Nanobody side chains against the ParE toxin

A helical surface that mixes hydrocarbon side chains with charged ones poses a chemical problem: a binder must cover the greasy parts without burying charges that have no partner. The site here is such a surface, with leucine, isoleucine, alanine and phenylalanine lying among glutamates and an arginine. It belongs to the ParE toxin of the type II toxin-antitoxin system parDE from Opitutae.

Target sequence: MRIILRREAEIELIAAAQYYESIRPGLGAAFLNEAENAFGALVQFPAQWRVIQANVRRGLLRRFPYAFYYWEKIPREELEILSISHSKRHPLYWISRHES

Starting nanobody (VHH) sequence: EVQLVESGGGLVQPGGSLRLSCAASGYNFRFYEMGWYRQAPGKGREFVAAIGLFGSTDYADSVKGRFTISRDNSKNTVYLQMNSLRAEDTAVYYCAAQSVLNPSERYWGQGTQVTVSS

Co-folded model of the target and the binder:
């Protein structure tokens, strides 16, 4: 099982990390470390977060007000992160990324 | 500080393959976007391929479908698999690293020569 970030999700992740780093040195690194740990936990427990739309699940970071949206690509054994955004953003703003 | 060392260059016939490696040393490789650039004699340095922290990739149009960038964070290494090589791919290939947290922080390797000739 491996994690893949959609290009848009990676851009969002980096922007958030840069924002936190601008607030204080090291905060962006803390954000990235937490995101990495959260994604690593998905490898062990892919279904730990509830499905919110079709087959897409919404997870939350513990120490940052950010949500991430992911789904399992069967049979490839891949988890794709579609988006990462502030938890107050509309939960379906990413829906067009999921359309094939 | 980050240091980048390229290897795997050499002389190859048209249609052949090479795999370039870039060993990164220093600190926090996983917080760097990694890329390959190339410079042919008398030309400017041009973008070849890039790979993000979690594996997203981007390629120059001239190499799409022929080249594949990958990274192995456990080995602090970035690879460029080059297939179907052509004479116009002849260049010095440079590995580049850019900090995602401090975007002005960019590092270059010393380069490895790739020569495609019959």
């Amino acid at each position: 099982m491996r994690i893949i970030l959609r290009r848009e999700a990676e851009i969002e992740l980096i922007a958030a990390a840069q924002y936190y780093e601008s607030i204080r040195p090291g905060l962006g690194a803390a954000f990235l470390n937490e995101a990495e740990n959260a994604f690593g936990a998905l490898v062990q427990f892919p279904a730990q977060w509830r499905v919110i739309q079709a087959n897409v699940r919404r997870g939350l970071l513990r120490r940052f007000p950010y949500a991430f949206y992911y789904w399992e690509k069967i049979p490839r054994e891949e988890l794709e992160i579609l988006s990462i955004s502030h938890s107050k953003r509309h939960p379906l703003y990413w829906i067009s990324r999921h359309e094939s | 500080e980050v240091q980048l060392v390229e290897s795997g260059g050499g002389l190859v016939q048209p249609g052949g393959s090479l795999r370039l490696s870039c060993a990164a040393s220093g600190y926090n490789f996983r917080f760097y976007e990694m890329g390959w650039y190339r410079q042919a004699p008398g030309k400017g340095r041009e973008f070849v391929a890039a790979i993000g922290l979690f594996g997203s990739t981007d390629y120059a149009d001239s190499v799409k479908g022929r080249f594949t960038i990958s990274r192995d964070n456990s080995k602090n290494t970035v690879y460029l698999q080059m297939n179907s090589l052509r004479a116009e791919d002849t260049a010095v290939y440079y590995c580049a690293a850019q900090s995602v947290l401090n975007p002005s922080e960019r590092y270059w390797g010393q380069g490895t020569q790739v020569t495609v000739s019959s």

All structures and outcomes here are computed, not measured. Residues are numbered sequentially along each chain rather than by an antibody scheme. Every swap is in the binder, and each design is built on and compared with the current lead, the best design so far.

1. What does p.Asp58Tyr do in CDR2, where the binder's Asp58 has no steady contact with the target? Prediction: The design ranks about the same, and the starting sequence remains the current lead. Tyr58 hydrogen-bonds to target Glu10, while binder Arg30 stops packing against target Glu36. The gain and loss may offset each other.

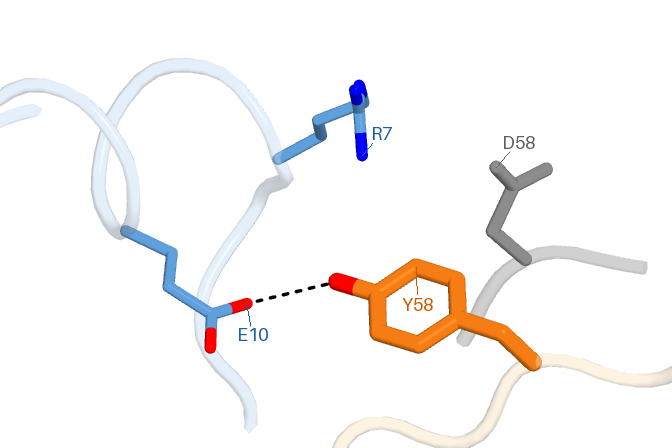
The p.Asp58Tyr swap, with the old side chain in gray, the new one in orange, and target Arg7 and Glu10 in blue. These views use one predicted model apiece and draw its polar contacts as dashes; the text goes by what most predictions agree on, which may be fewer bonds.

2. Binder Leu101, in CDR3, lies against target Ala17, Glu21, Gly28, Ala29 and Leu32. What follows from p.Leu101Asp? Prediction: The modelled interface deteriorates sharply. The binder can no longer be placed reliably, probably because a carboxylate is costly to bury on a mostly nonpolar patch and is repelled by target Glu21.

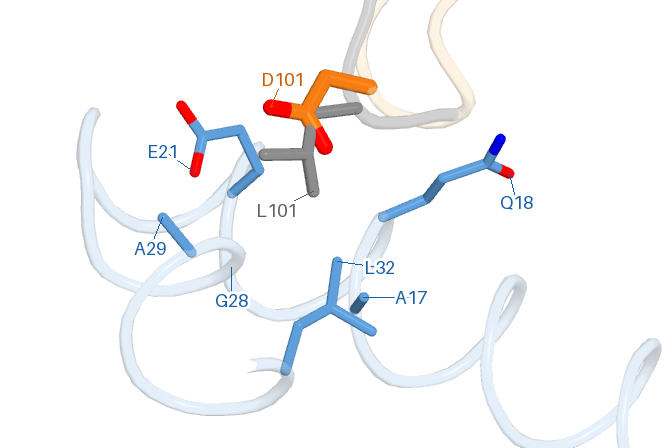
The p.Leu101Asp variant laid onto the earlier pose, by target Ala17, Glu21 and Leu32.

3. How does p.Ser56His fare, given that this CDR2 serine hydrogen-bonds to target Glu10? Prediction: The ranking hardly moves, and the swap is not kept. His56 hydrogen-bonds to and rests against target Arg7 instead, while binder Arg30 loses its packing with target Glu36. One polar partner seems to substitute for another.

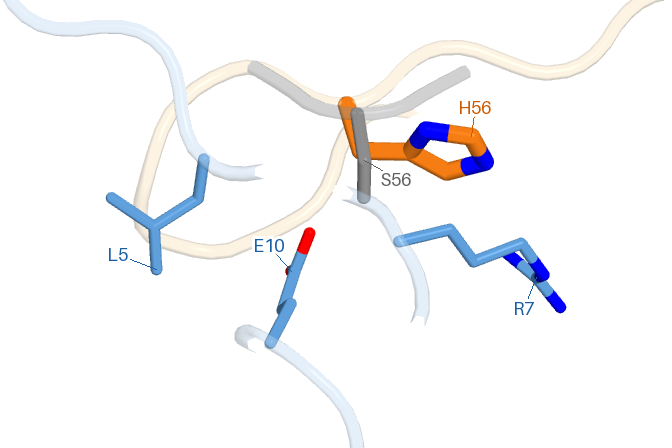
The p.Ser56His swap beside target Leu5, Arg7 and Glu10.

4. In CDR2, binder Phe54 touches target Leu5, Leu13, Glu36 and Phe39. What is the effect of p.Phe54Leu? Prediction: The design ranks worse, so Phe54 stays. Leucine reaches only target Leu5 and Phe39. Hydrophobic character alone appears insufficient here, with the broader ring needed to span the patch.

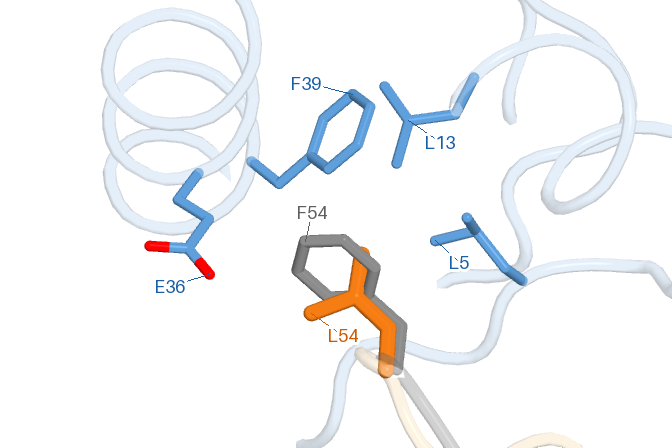
The p.Phe54Leu swap among target Leu5, Leu13, Glu36 and Phe39.

5. What happens when p.Leu101Val and p.Pro103Tyr alter CDR3 together? The leucine covers the patch around target Ala17 and Leu32, while the proline only grazes target Gln18. Prediction: The design ranks far worse, and no dependable binding arrangement emerges. Valine may be too short or tyrosine too bulky, but their effects cannot be separated.

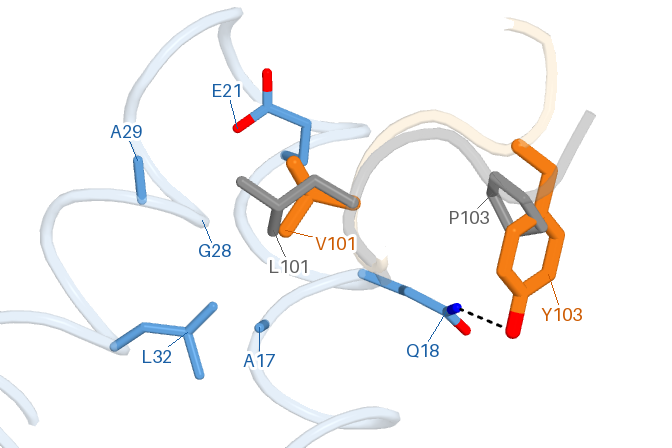
The p.Leu101Val and p.Pro103Tyr swaps near target Ala17, Gln18 and Leu32.

6. Binder Phe31 in CDR1 touches target Ala29 and Leu32, and binder Leu53 in CDR2 meets the same leucine. What comes of p.Phe31Trp with p.Leu53Ile? Prediction: The modelled interface improves, making this the current lead. Trp31 lies across target Leu32, Asn33 and Glu36, while Ile53 keeps the Leu32 contact. The larger ring plausibly covers more helix, though neither swap is tested alone.

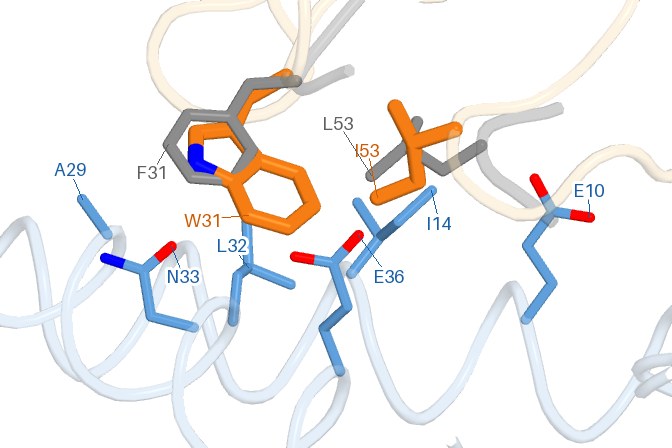
The p.Phe31Trp and p.Leu53Ile swaps with target Ala29, Leu32, Asn33 and Glu36.

7. How do p.Arg30Lys and p.Ile53Arg fare together? Binder Arg30, in CDR1, forms a salt bridge with target Glu36, and Ile53 touches target Leu32. Prediction: The predicted affinity falls, and both are dropped. Lys30 preserves the bridge, while Arg53 trades the leucine contact for its own bridge to Glu36 and a backbone hydrogen bond with target Glu10. These bonds may not repay the cost of stripping water from a charge.

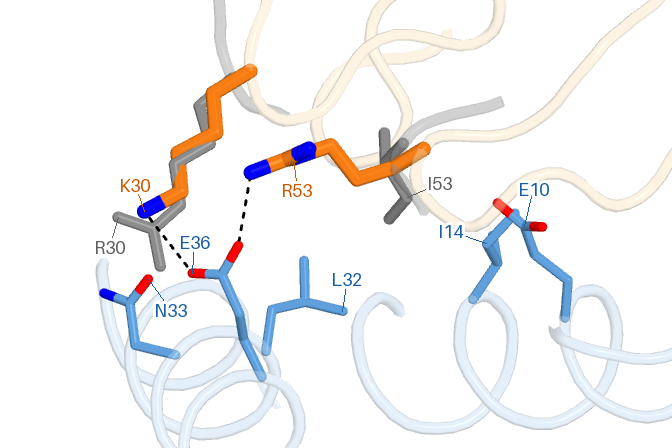
The p.Ile53Arg and p.Arg30Lys swaps near target Glu10, Leu32 and Glu36.

8. Binder Ser56 hydrogen-bonds to target Glu10, while Val100 in CDR3 touches target Ile14 and makes a backbone hydrogen bond with target Gln18. What do p.Ser56Arg and p.Val100Pro do? Prediction: The pair ranks worse. Pro100 keeps valine's contacts, and Arg56 forms a salt bridge with Glu10 but presses against positively charged target Arg7. Binder Phe54 shifts from target Glu36 to Glu10, Leu101 gains target Gln18, and Ile53 loses target Leu32. Charge repulsion or proline's rigid backbone could be responsible.

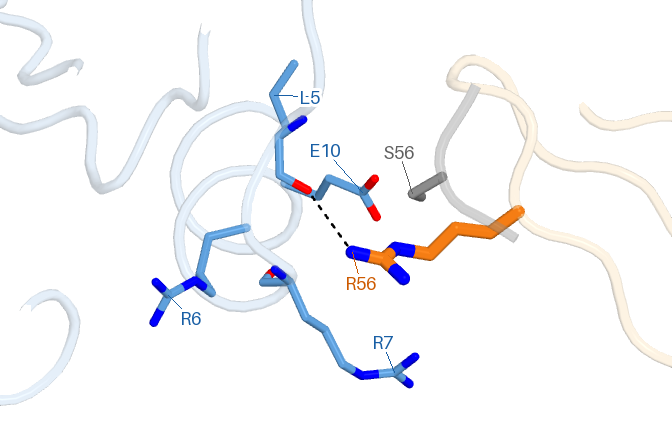
The p.Ser56Arg swap beside target Leu5, Arg6, Arg7 and Glu10.

9. What results from p.Arg30Ser, p.Glu33Asp and p.Leu101Phe? In the binder, Arg30 pairs with target Glu36, Glu33 of CDR1 sits near like-charged target Glu10, and Leu101 covers the patch around target Ala29. Prediction: The modelled interface deteriorates. The binder adopts a different pose, with Ser30 making no steady contact, Asp33 forming a salt bridge to target Arg89 and touching Tyr93, and Phe101 on target Ala15, Ala16 and Tyr19. The combination probably fits the original site poorly.

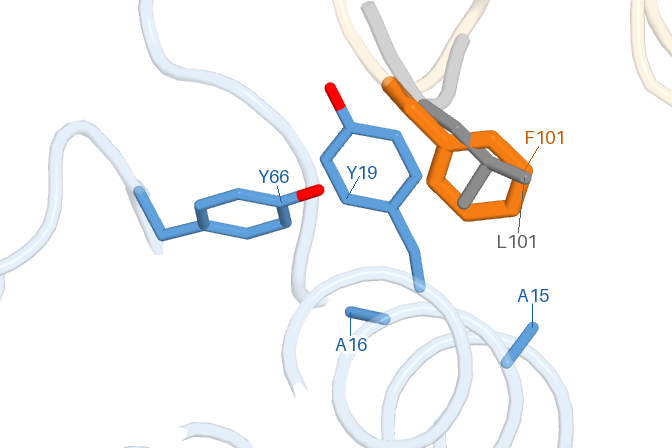
The p.Leu101Phe swap by target Ala15, Ala16 and Tyr19, with the old binder laid onto the new pose.

10. Binder Thr57 and Asp58 in CDR2 and Gln98 in CDR3 all lack steady target contacts. What follows from p.Thr57Ser, p.Asp58Tyr and p.Gln98Lys? Prediction: The predicted affinity rises, and all three enter the current lead. Only Tyr58 engages the target, lying against Arg7. Aromatic rings pair well with arginine, but this swap alone changes little in design 1, so the contacts do not fully explain the gain.

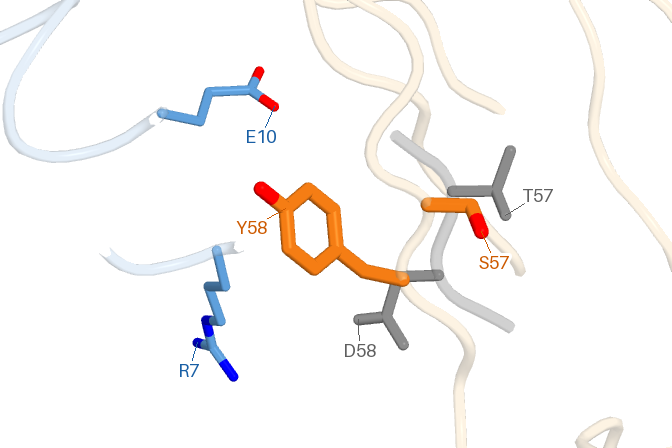
The p.Asp58Tyr and p.Thr57Ser swaps with target Arg7 and Glu10.

11. What if p.Arg30Pro replaces the partner of target Glu36 while p.Leu101Ile reshapes the side chain between target Ala17 and Leu32? Prediction: The predicted affinity falls steeply. Pro30 loses the salt bridge, and Ile101 keeps target Glu21, Ala29 and Leu32 but misses Ala17 and Gly28. The lost charge and the branch nearer the backbone may both contribute.

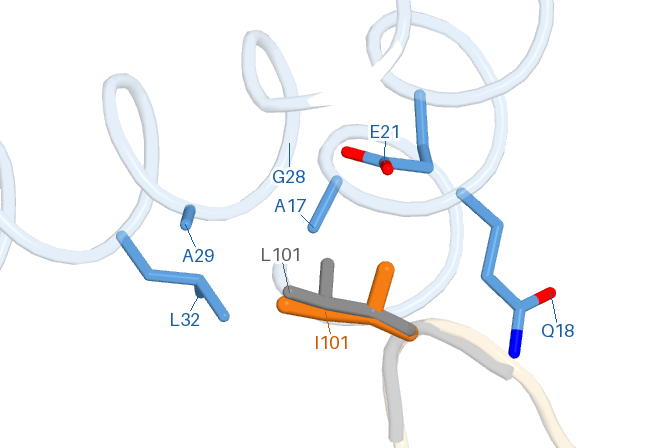
The p.Leu101Ile swap among target Ala17, Glu21, Gly28, Ala29 and Leu32.

12. Binder Gly52, in CDR2, only brushes target Glu10. How does p.Gly52Ser fare? Prediction: It ranks worse than the current lead. Serine makes no more contact than glycine, and binder Phe54 loses target Glu36 and Phe39. The swap may disturb the loop while offering nothing in return.

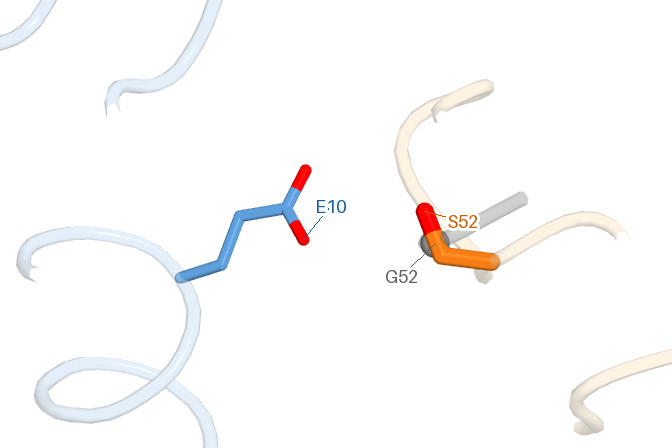
The p.Gly52Ser swap next to target Glu10.

13. What does p.Ser56Arg do alone, now that the serine hydrogen-bonds to target Glu10 and the backbone of target Leu5? Prediction: The predicted affinity holds roughly steady, and serine stays. Arg56 keeps the Leu5 bond and forms a salt bridge with Glu10, but binder Ile53 and Tyr58 lose target Leu32 and Arg7, respectively. The lost packing may cancel any benefit from the charge pair.

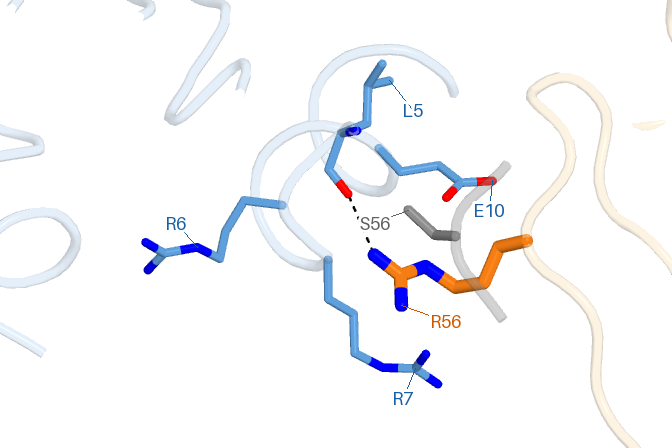
The p.Ser56Arg swap with target Leu5, Arg7 and Glu10.

14. Binder Tyr58 rests against target Arg7, and Leu101 against the patch around target Ala29. What comes of p.Tyr58Arg with p.Leu101Ser? Prediction: This design ranks far worse, and its placement on the target is uncertain. Serine probably leaves the nonpolar patch uncovered, and the new arginine may repel target Arg7.

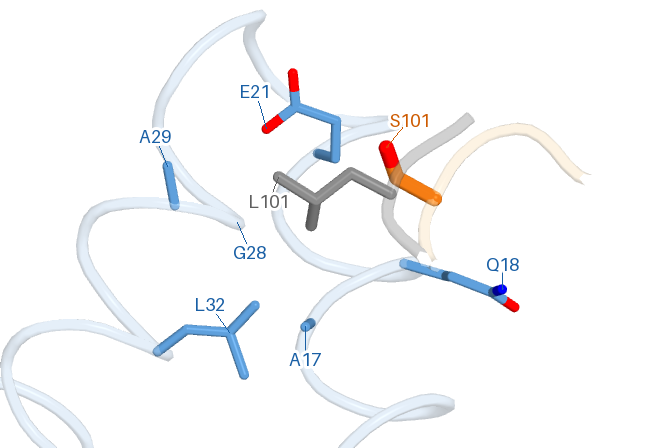
The p.Leu101Ser swap, with the variant laid onto the earlier pose, by target Ala17, Ala29 and Leu32.

15. What is the effect of p.Ile53Tyr, where isoleucine touches target Leu32? Prediction: The modelled interface deteriorates, so Ile53 stays. Tyr53 leaves Leu32, packs against and hydrogen-bonds to target Glu36, and makes a backbone hydrogen bond with target Glu10. Binder Glu33 gains a salt bridge to target Arg7, and binder Ser56 adds contacts with Glu10. As in design 7, added polar bonds seem a poor exchange for a compact nonpolar side chain.

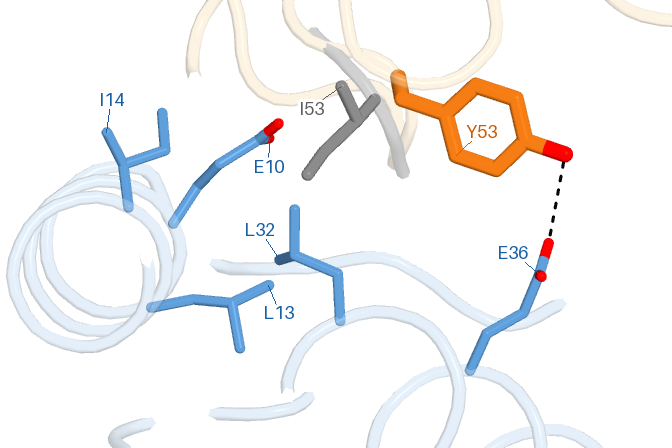
The p.Ile53Tyr swap among target Glu10, Leu32 and Glu36.

16. Binder Trp31 covers target Leu32, Asn33 and Glu36 and, in the current lead, hydrogen-bonds to Asn33. What happens with p.Trp31Leu? Prediction: The predicted affinity falls. Leu31 scarcely reaches target Leu32, which binder Leu101 also loses, although binder Phe54 and Ser56 gain contacts with target Glu10. Leucine lacks the indole's breadth and hydrogen-bond donor, which likely explains the drop.

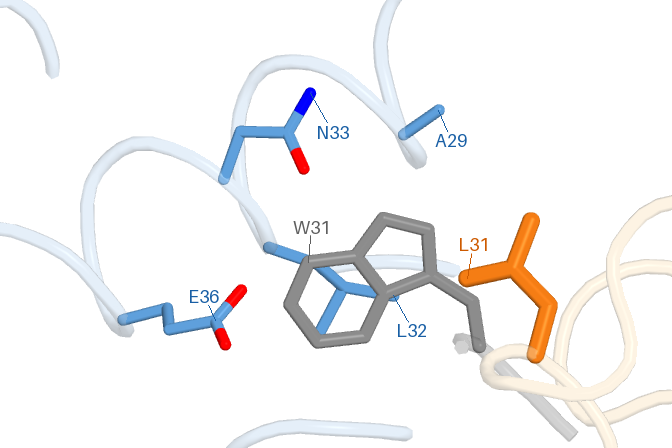
The p.Trp31Leu swap beside target Leu32, Asn33 and Glu36.

17. How does p.Gly52Arg fare at the glycine that skims target Glu10? Prediction: The design ranks better and becomes the current lead. Arg52 packs against target Arg7 and Glu10, despite sharing the former's charge. Binder Ile53 moves from target Leu32 to Ile14, Trp31 stops packing against target Asn33, and Phe54 loses target Glu36. Unlike serine, arginine may reach enough surface to repay the rearrangement, with Glu10 tempering the repulsion.

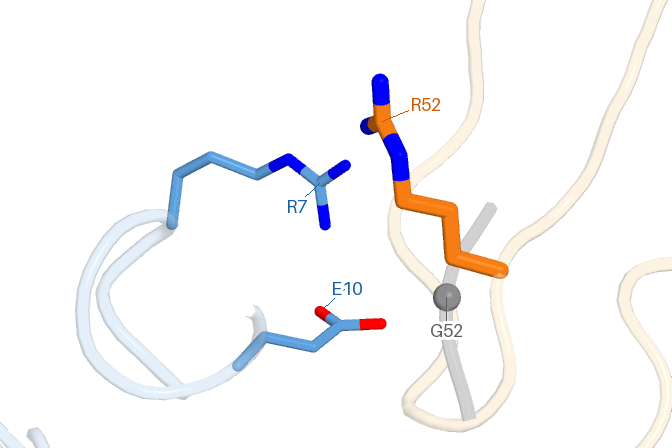
The p.Gly52Arg swap with target Arg7 and Glu10.

18. What do p.Trp31Phe, p.Ser56Ala and p.Leu101Met do together? Binder Trp31 touches target Leu32 and Glu36 and hydrogen-bonds to Asn33, Ser56 now only grazes target Glu10, and Leu101 covers the patch around target Ala29. Prediction: The modelled interface deteriorates greatly. Met101 touches only target Gln18 and Glu21, Phe31 moves onto target Glu21, Gly28, Ala29 and Leu32, and Ala56 has no steady partner. Binder Arg30 gains a hydrogen bond to target Asn33, Phe54 gains target Leu32, and Arg52 leaves target Arg7 while forming a salt bridge with Glu10. The reshuffling suggests a poorer fit that cannot be assigned to one swap.

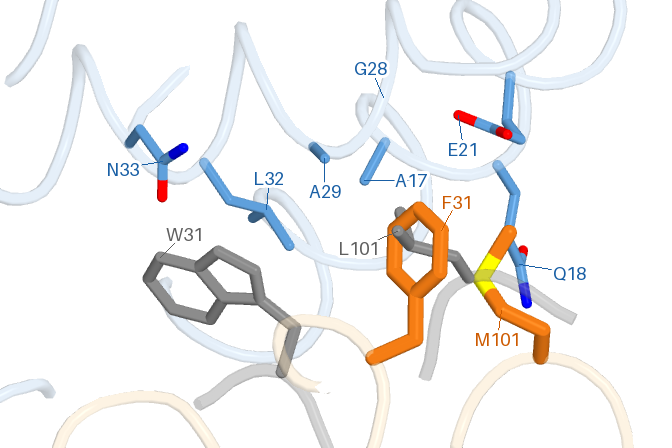
The p.Leu101Met and p.Trp31Phe swaps near target Gln18, Glu21, Ala29 and Leu32.

Design 17 is the best overall, ranking far better than the start with a confidently predicted interface. It carries p.Phe31Trp, p.Gly52Arg, p.Leu53Ile, p.Thr57Ser, p.Asp58Tyr and p.Gln98Lys.

Final sequence: EVQLVESGGGLVQPGGSLRLSCAASGYNFRWYEMGWYRQAPGKGREFVAAIRIFGSSYYADSVKGRFTISRDNSKNTVYLQMNSLRAEDTAVYYCAAKSVLNPSERYWGQGTQVTVSS

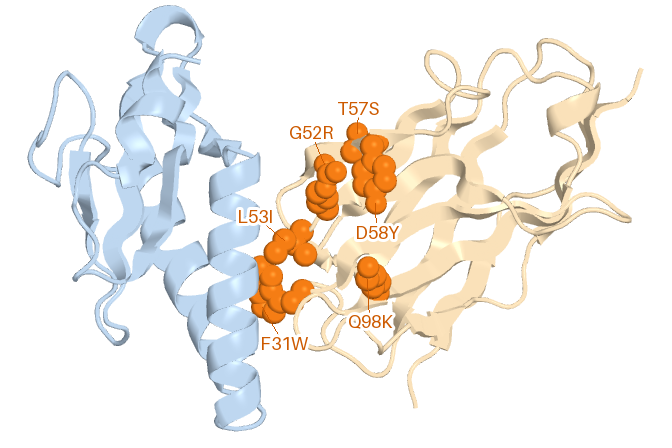
The whole final complex, with the target in pale blue, the binder in pale orange, and side chains that differ from the start as orange spheres.

The predictions favor a binder whose hydrophobic side chains match the shape of this surface. In CDR3, that means Leu101 on target Ala17, Glu21, Gly28, Ala29 and Leu32, beside Val100 on target Ile14 and Gln18. Broad aromatics are favored over leucine at binder positions 31 and 54: tryptophan against target Leu32, Asn33 and Glu36, and phenylalanine against target Leu5, Leu13 and Phe39. Position 53 suits a compact aliphatic residue. Around this core, binder Arg30 pairs with target Glu36, and the long Arg52 reaches target Arg7 and Glu10. Position 56 tolerates histidine or arginine without benefit, while Ser57, Tyr58 and Lys98 are supported only as a group.

The predictions disfavor serine at binder position 52, large polar side chains at 53 and, above all, replacing Leu101. Every design that changes this leucine ranks worse or far worse, although only aspartate is tested alone. Extra hydrogen bonds and salt bridges generally bring no predicted gain when they come at the expense of nonpolar packing.